A phenylalanine on a beta strand, with a proline just beyond it in a loop, is the landmark of this site on a bacterial polymer-forming cytoskeletal protein. The binder is a nanobody. All structures and binding changes here are computed predictions, with nothing measured in the lab.

Target: MFQRRTDPFDLPSGGHEITVVLQKGCHLEGRLQFEGTARIDGSFKGEIFTPDILIIGDEAQVTGQVEADVVIISGHFSGDVYATQRVEIQAPAVVRGTIQTAILQIEEGAVFDGKTKMLGPLPGLPRQTKVN

Starting nanobody: QVQLVESGGGLVQAGGSLRLSCAASGYDVSDLSMGWFRQAPGKEREGVAAMSRTGRLTLYADSVKGRFTISRDKGKNTVYLQMDSLKPEDTATYYCAATAGSVKWSNFDHWGQGTQVTVSS

The predicted pose of the binder on its target:
């Protein structure tokens, strides 16, 4: 019997192709900048920047600064996160540091020890219909 | 609310340089992702350079990498596009743009009126 499970690379709908995977056992230091989604399952120290999604898997260890639209953390993170839309801290995550985001979701069983600054809406920005 | 006014366009010889300015009013440029787009006659508007509200994330079109640099001056509430080594194919109307979202070409939804850049042979 085949059962569909949640693939750790499954993403929310809306232009979410995985661009970067740092697999378990990899160790990197530096600045990572990309468009699209990254999944980190190894260790990383430094800066990670994307206009889209960063996923820090449950075995990952990440230290430094992160800027993204959405950050999803199941592993160990220490440092600063800036997410324009939301941060999700999922069990069994251990997160230390500063989170700045519009929405912060923390699952039961996750640990967050730090400070938050919640982003407010930016009123008065006009909208423009996007062209396909 | 947010108003973007471009300046600095003009006529320049190939190989030359121009610096475009975008004065913003209504919001701090540090509260917005800011960008530059261009549109040549008969072509679709394309992204050129963009910068996140923190300034830490920048995007450039492949055709301008190494030649164009986006920057900002928070004190003047102004975003710049430094354009070096200009080519005739850089001829276009250049638009300043902004978004409250993340810095991604498709997110820009507020636009200035544009400034013309013409690069002659």
């Amino acid at each position: 019997m085949f059962q569909r499970r949640t693939d750790p690379f499954d993403l929310p709908s809306g232009g979410h192709e995985i661009t970067v995977v740092l697999q378990k056992g990899c160790h990197l230091e530096g600045r990572l900048q990309f468009e699209g989604t990254a999944r980190i399952d190894g260790s990383f120290k430094g800066e990670i920047f994307t206009p889209d999604i960063l996923i820090i898997g449950d075995e990952a260890q990440v230290t430094g600064q992160v800027e993204a639209d959405v950050v999803i953390i199941s592993g160990h993170f220490s440092g600063d996160v800036y997410a324009t839309q939301r941060v999700e801290i999922q069990a069994p995550a251990v997160v230390r540091g500063t989170i700045q985001t519009a929405i912060l979701q923390i699952e039961e069983g996750a640990v967050f020890d730090g400070k938050t600054k919640m982003l407010g809406p930016l009123p008065g920005l006009p909208r423009q219909t996007k062209v396909n | 609310q947010v108003q973007l006014v471009e300046s600095g366009g003009g006529l320049v010889q190939a190989g030359g340089s121009l610096r475009l300015s975008c004065a913003a009013s209504g919001y701090d440029v540090s509260d917005l992702s800011m960008g530059w787009f261009r549109q040549a006659p008969g072509k679709e508007r394309e992204g050129v350079a963009a910068m996140s509200r923190t300034g830490r994330l920048t995007l450039y079109a492949d055709s301008v990498k190494g030649r164009f640099t986006i920057s900002r001056d928070k004190g003047k509430n102004t975003v710049y596009l430094q354009m070096d080594s200009l080519k005739p194919e850089d001829t276009a109307t250049y638009y300043c743009a902004a978004t409250a979202g993340s810095v991604k070409w498709s997110n820009f939804d507020h636009w200035g009126q544009g400034t013309q850049v013409t690069v002659s042979s």

Numbering runs sequentially along each chain rather than by an antibody scheme. Every mutation is in the nanobody, and each variant is built on and compared with the reference, the best design so far. The first reference has no reliable predicted pose.

Should I expect aspartate 28 to serine, with lysine 104 to asparagine, to boost binding?

Result: Yes, a boost is predicted. A pose emerges in which Asn104 in CDR3 hydrogen-bonds to target Asp52, while Ser28 in CDR1 makes no lasting contact. Either mutation could be responsible, and both enter the reference.

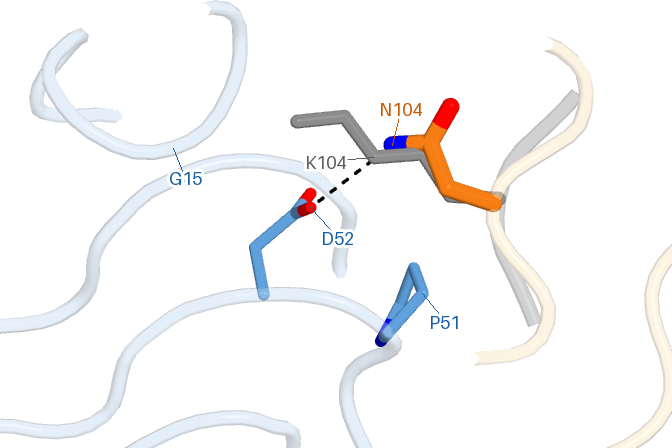
Lysine 104 to asparagine near target Pro51 and Asp52, with the old side chain gray, the new one orange and target residues blue. The close-ups each come from a single predicted structure, whose polar contacts are dashed; the text follows the consensus of the predictions, so the two can differ.

Does arginine 56 to tyrosine, with alanine 100 to tyrosine, reduce predicted binding?

Result: Yes, sharply, and no reliable pose remains. In the reference, Arg56 in CDR2 lies against target Phe49 and hydrogen-bonds to Gln65, while Ala100 in CDR3 touches target Leu125. A bulky ring may fit poorly at either position.

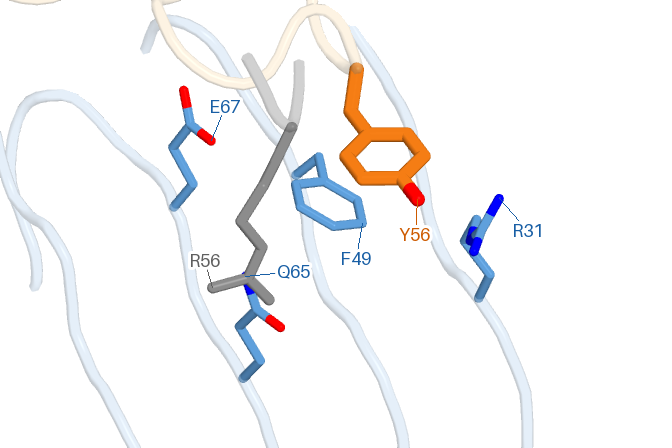
Arginine 56 to tyrosine near target Phe49, Gln65 and Glu67.

Is arginine 53 to serine bad news for predicted binding?

Result: No, good news: it rises. Both residues hydrogen-bond from CDR2 to target Tyr82, so a long, charged side chain seems unnecessary. Elsewhere, binder Val2 gains contact with target Leu125 and binder Ser102 with target Pro51, while binder Tyr27 loses a backbone partner, target Gly124. Ser53 joins the reference.

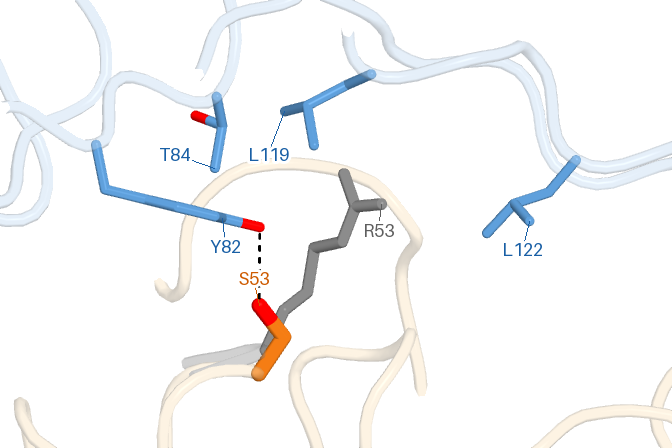
Arginine 53 to serine near target Tyr82 and Thr84.

Does tyrosine 27 to histidine disrupt the modelled association with the target?

Result: No, it is essentially unaffected. Either ring in CDR1 rests against target Leu122, Pro123 and Leu125 and hydrogen-bonds to the Pro123 backbone, which probably explains the tie. The reference keeps tyrosine.

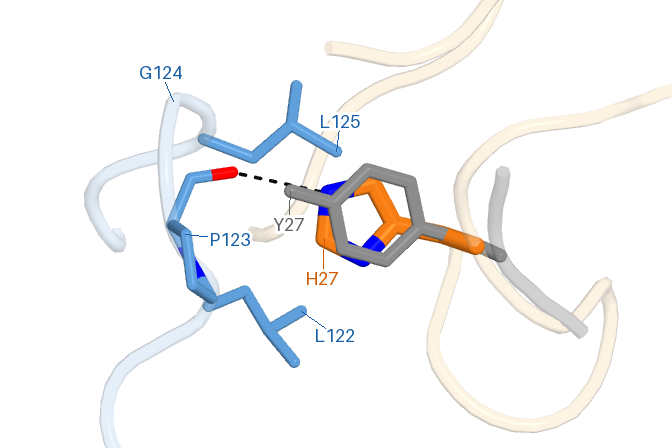
Tyrosine 27 to histidine beside target Leu122, Pro123 and Leu125.

Briefly: leucine 59 to phenylalanine, plus alanine 100 to arginine, and binding?

Result: The pair is predicted to impair it severely, leaving no credible pose. Leu59 in CDR2 only grazes target Gln33, Glu35 and Pro51. Ala100 nestles against target Leu125 and Arg127, bonding to the latter through its backbone. An arginine there could bring crowding and charge repulsion, though Phe59 may share the blame.

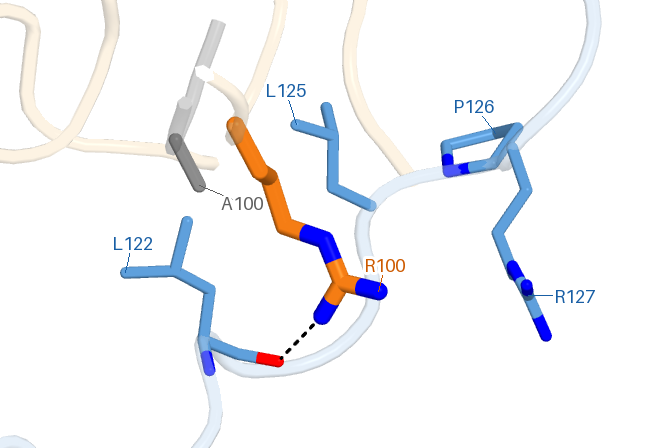
Alanine 100 to arginine near target Leu125 and Arg127.

Should I expect alanine 100 to isoleucine alone to boost binding?

Result: No, expect a decline. Isoleucine extends the contact to target Leu122 and Pro126, but the backbone hydrogen bond to Arg127 disappears. The branched side chain may hold the loops apart, and a need for something small would also fit the tyrosine and arginine variants. Ala100 stays.

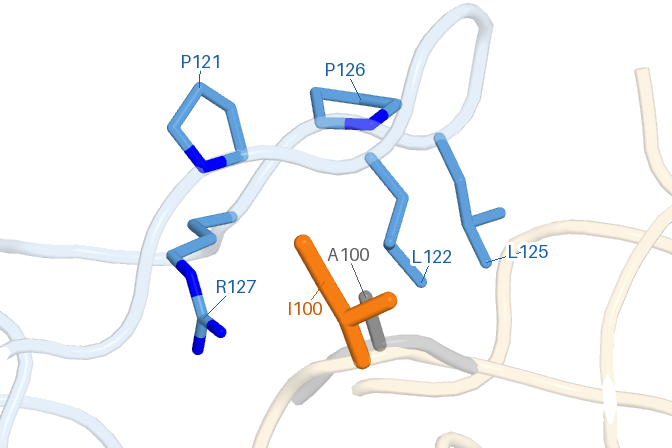
Alanine 100 to isoleucine among target Leu122, Leu125, Pro126 and Arg127.

Does arginine 56 to leucine, with valine 103 to proline, reduce predicted binding?

Result: No, it increases it greatly. Leu56 gives up a salt bridge to target Glu67 but keeps the Phe49 contact and a backbone hydrogen bond to Arg31. Pro103 in CDR3 sits against target Pro51, which valine only brushed. Binder Leu59 also settles onto that proline, while binder Val2 leaves target Leu125. Better nonpolar packing and a stiffer CDR3 are plausible causes, and both mutations enter the reference.

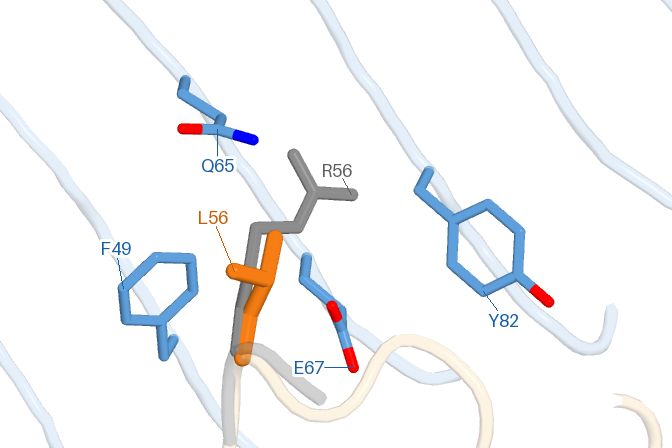
Arginine 56 to leucine near target Phe49 and Glu67.

Is aspartate 31 to glutamine, with leucine 32 to tyrosine, bad news for predicted binding?

Result: Yes, it suffers. In CDR1, Gln31 loosens the contact with target Leu122. Tyr32 keeps target Leu125, adds Leu122 and hydrogen-bonds to the Pro123 backbone. Although binder Val2 regains target Leu125, binder Tyr27 loses its hold on both Pro123 and Leu125, so the new ring may simply displace the old one.

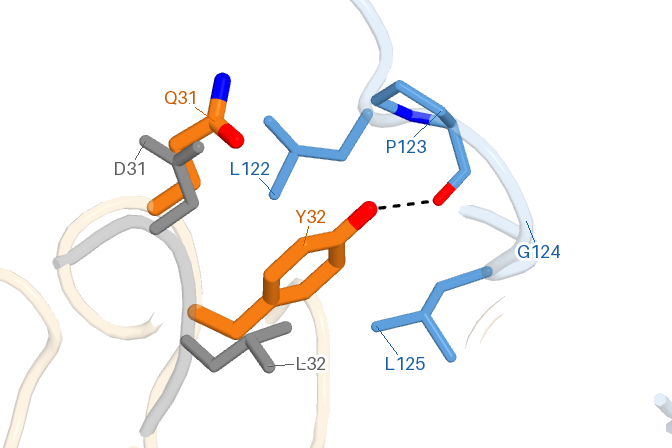
Leucine 32 to tyrosine and aspartate 31 to glutamine beside target Leu122, Pro123 and Leu125.

Does aspartate 31 to leucine, with threonine 99 to isoleucine, disrupt the modelled association?

Result: Yes, severely, and the pose becomes uncertain. In the reference, Asp31 leans on target Leu122 and Thr99 in CDR3 has no consistent partner. Leucine would seem to suit that neighbour, so the contacts do not explain the loss.

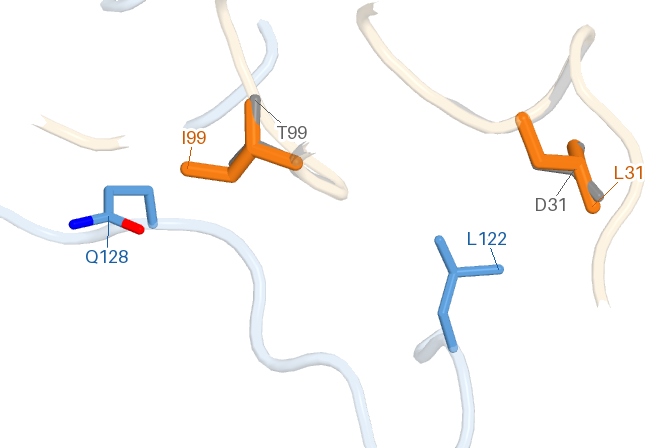
Aspartate 31 to leucine and threonine 99 to isoleucine, laid onto the earlier pose near target Leu122 and Gln128.

Briefly: leucine 56 to glycine, plus leucine 59 to aspartate, and binding?

Result: The prediction is a heavy loss, with no dependable pose. Glycine removes the side chain that covers target Phe49. Aspartate puts a negative charge where leucine meets target Pro51 and the acidic Glu35. Either could be costly.

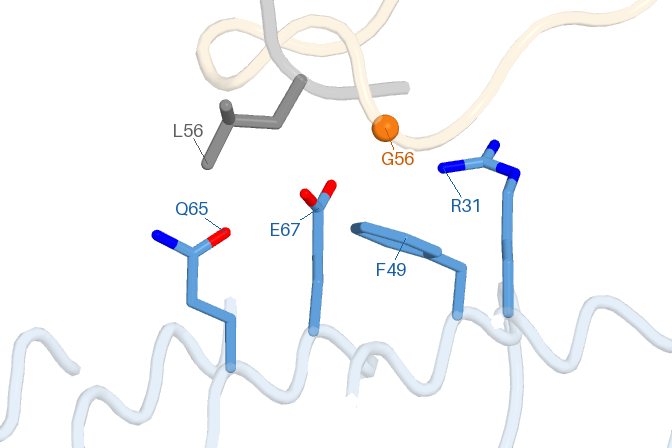
Leucine 56 to glycine near target Arg31 and Phe49.

Should I expect tyrosine 27 to glutamate, with threonine 54 to tyrosine, to boost binding?

Result: No, expect a steep decline and no settled pose. Glutamate lacks the ring that tyrosine and histidine lay against target Leu122, Pro123 and Leu125. Thr54 in CDR2 fits against target Glu67 and Tyr82 and hydrogen-bonds to the glutamate, an arrangement that tyrosine may be too large to keep.

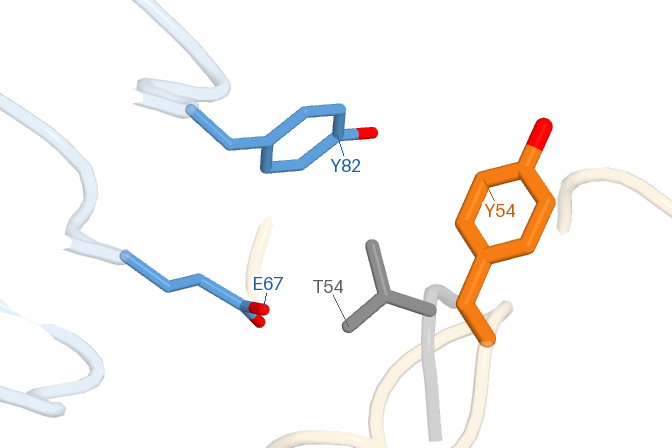
Threonine 54 to tyrosine, laid onto the earlier pose beside target Glu67 and Tyr82.

Does serine 53 to phenylalanine, with proline 103 to isoleucine, reduce predicted binding?

Result: Yes, greatly. Phe53 reaches target Thr84 and Leu119 but cannot supply the hydrogen bond to Tyr82 that serine and arginine both make. Ile103, like the earlier valine, only skims target Pro51. Binder Val2 returns to target Leu125, apparently without making up for these losses.

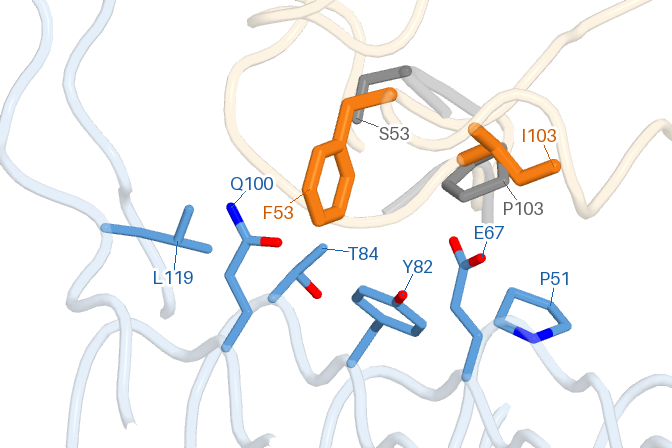
Serine 53 to phenylalanine and proline 103 to isoleucine near target Pro51, Tyr82, Thr84 and Leu119.

Is serine 52 to asparagine, with proline 103 to isoleucine, bad news for predicted binding?

Result: Yes, it suffers badly, and no convincing pose is found. Ser52 in CDR2 hydrogen-bonds to target Glu67, and the longer asparagine may miss that geometry. Giving up the proline against target Pro51 could matter just as much.

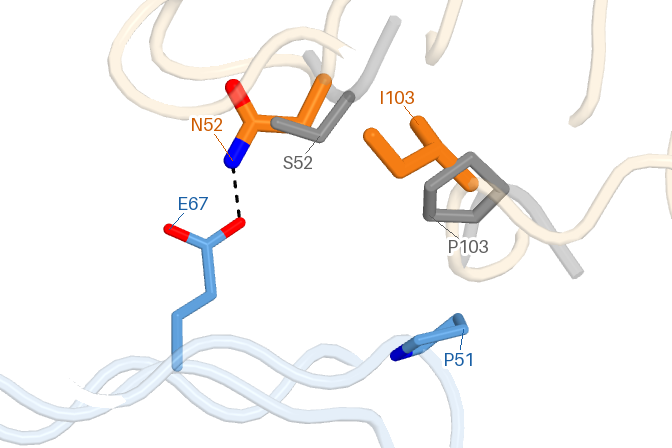
Serine 52 to asparagine and proline 103 to isoleucine near target Pro51 and Glu67.

Does threonine 54 to histidine, with leucine 56 to tyrosine, disrupt the modelled association?

Result: Yes, strongly. His54 still touches target Tyr82 but loses Glu67, hydrogen bond included. Tyr56 meets target Phe49 and Gln65 but drops the backbone bond to Arg31. The two rings may keep CDR2 from seating closely on the strands.

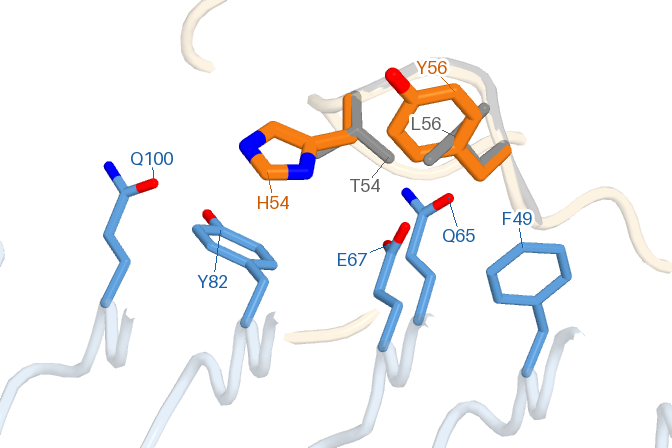
Leucine 56 to tyrosine and threonine 54 to histidine near target Phe49, Gln65, Glu67 and Tyr82, with the old binder laid onto the new pose.

Briefly: leucine 57 to glutamine, plus aspartate 109 to phenylalanine, and binding?

Result: Predicted binding is badly impaired, with no trustworthy pose. Leu57 in CDR2 spans target Gln33, Phe49, Thr50 and Pro51, a partly nonpolar patch that glutamine may suit less well. Asp109 has no stable target contact, but replacing it could reshape CDR3.

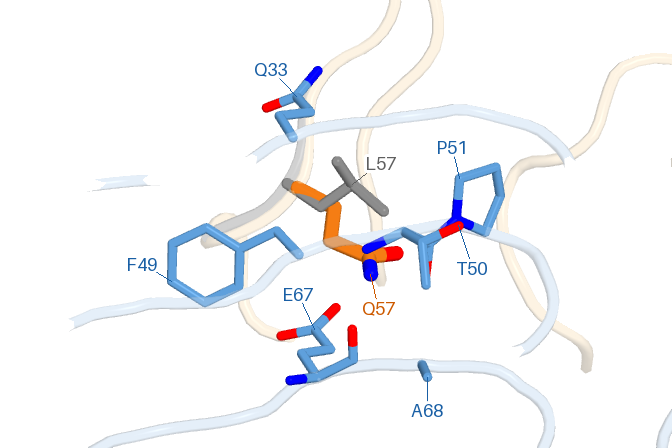
Leucine 57 to glutamine, laid onto the earlier pose near target Gln33, Phe49, Thr50 and Pro51.

Should I expect serine 52 to lysine, with threonine 58 to asparagine, to boost binding?

Result: No, expect a large decline and an unresolved pose. Lysine could in principle pair with target Glu67, but may be too long for serine's place. Thr58 in CDR2 bonds to target Gln33 through its backbone, so the effect of changing its side chain is unclear.

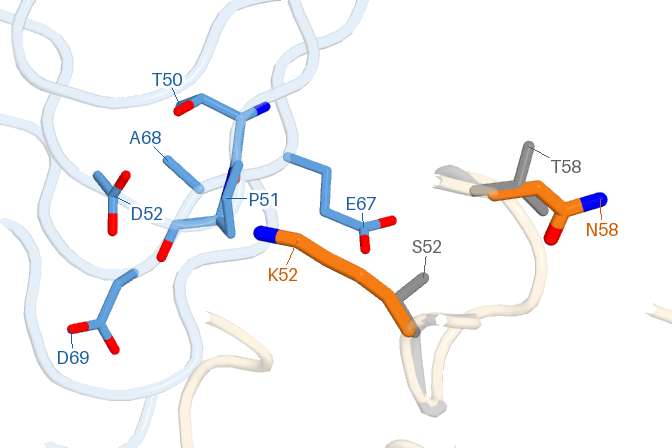
Serine 52 to lysine and threonine 58 to asparagine, laid onto the earlier pose near target Pro51, Asp52 and Glu67.

The best design overall carries Ser28, Ser53, Leu56, Pro103 and Asn104. It is predicted to bind far better than the start, with moderate confidence in its interface.

Final nanobody: QVQLVESGGGLVQAGGSLRLSCAASGYSVSDLSMGWFRQAPGKEREGVAAMSSTGLLTLYADSVKGRFTISRDKGKNTVYLQMDSLKPEDTATYYCAATAGSPNWSNFDHWGQGTQVTVSS

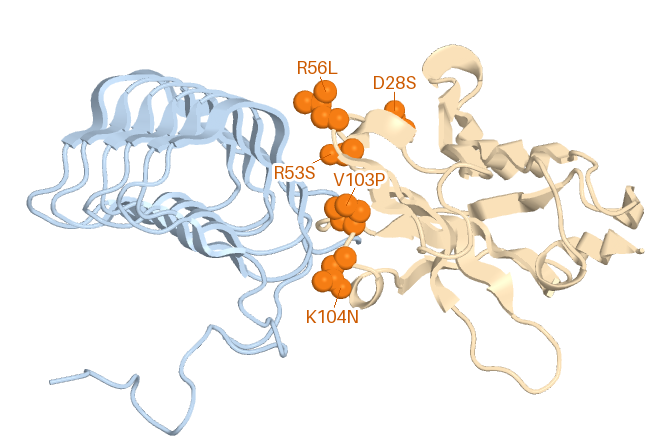
The final complex, with the target pale blue, the binder pale orange and side chains that differ from the start as orange spheres.

The predictions favor compact nonpolar side chains around target Phe49 and Pro51, supplied by binder Leu56, Leu57, Leu59 and Pro103. Facing target Glu67 and Tyr82, they favor the small hydroxyl groups of binder Ser52, Ser53 and Thr54. Binder Asn104 and Trp105 add hydrogen bonds to target Asp52 and Glu35, respectively. Along the target loop from Leu122 to Arg127, the preference is for a tyrosine or histidine ring at binder position 27 and a small alanine at 100.

They disfavor extra bulk at binder positions 52, 54 and 100, aromatic rings at 53 and 56, and polar or missing side chains in place of the CDR2 leucines. Most of these warnings come from paired mutations, so individual blame is uncertain. Across the site, added packing tends not to pay when it costs an existing hydrogen bond.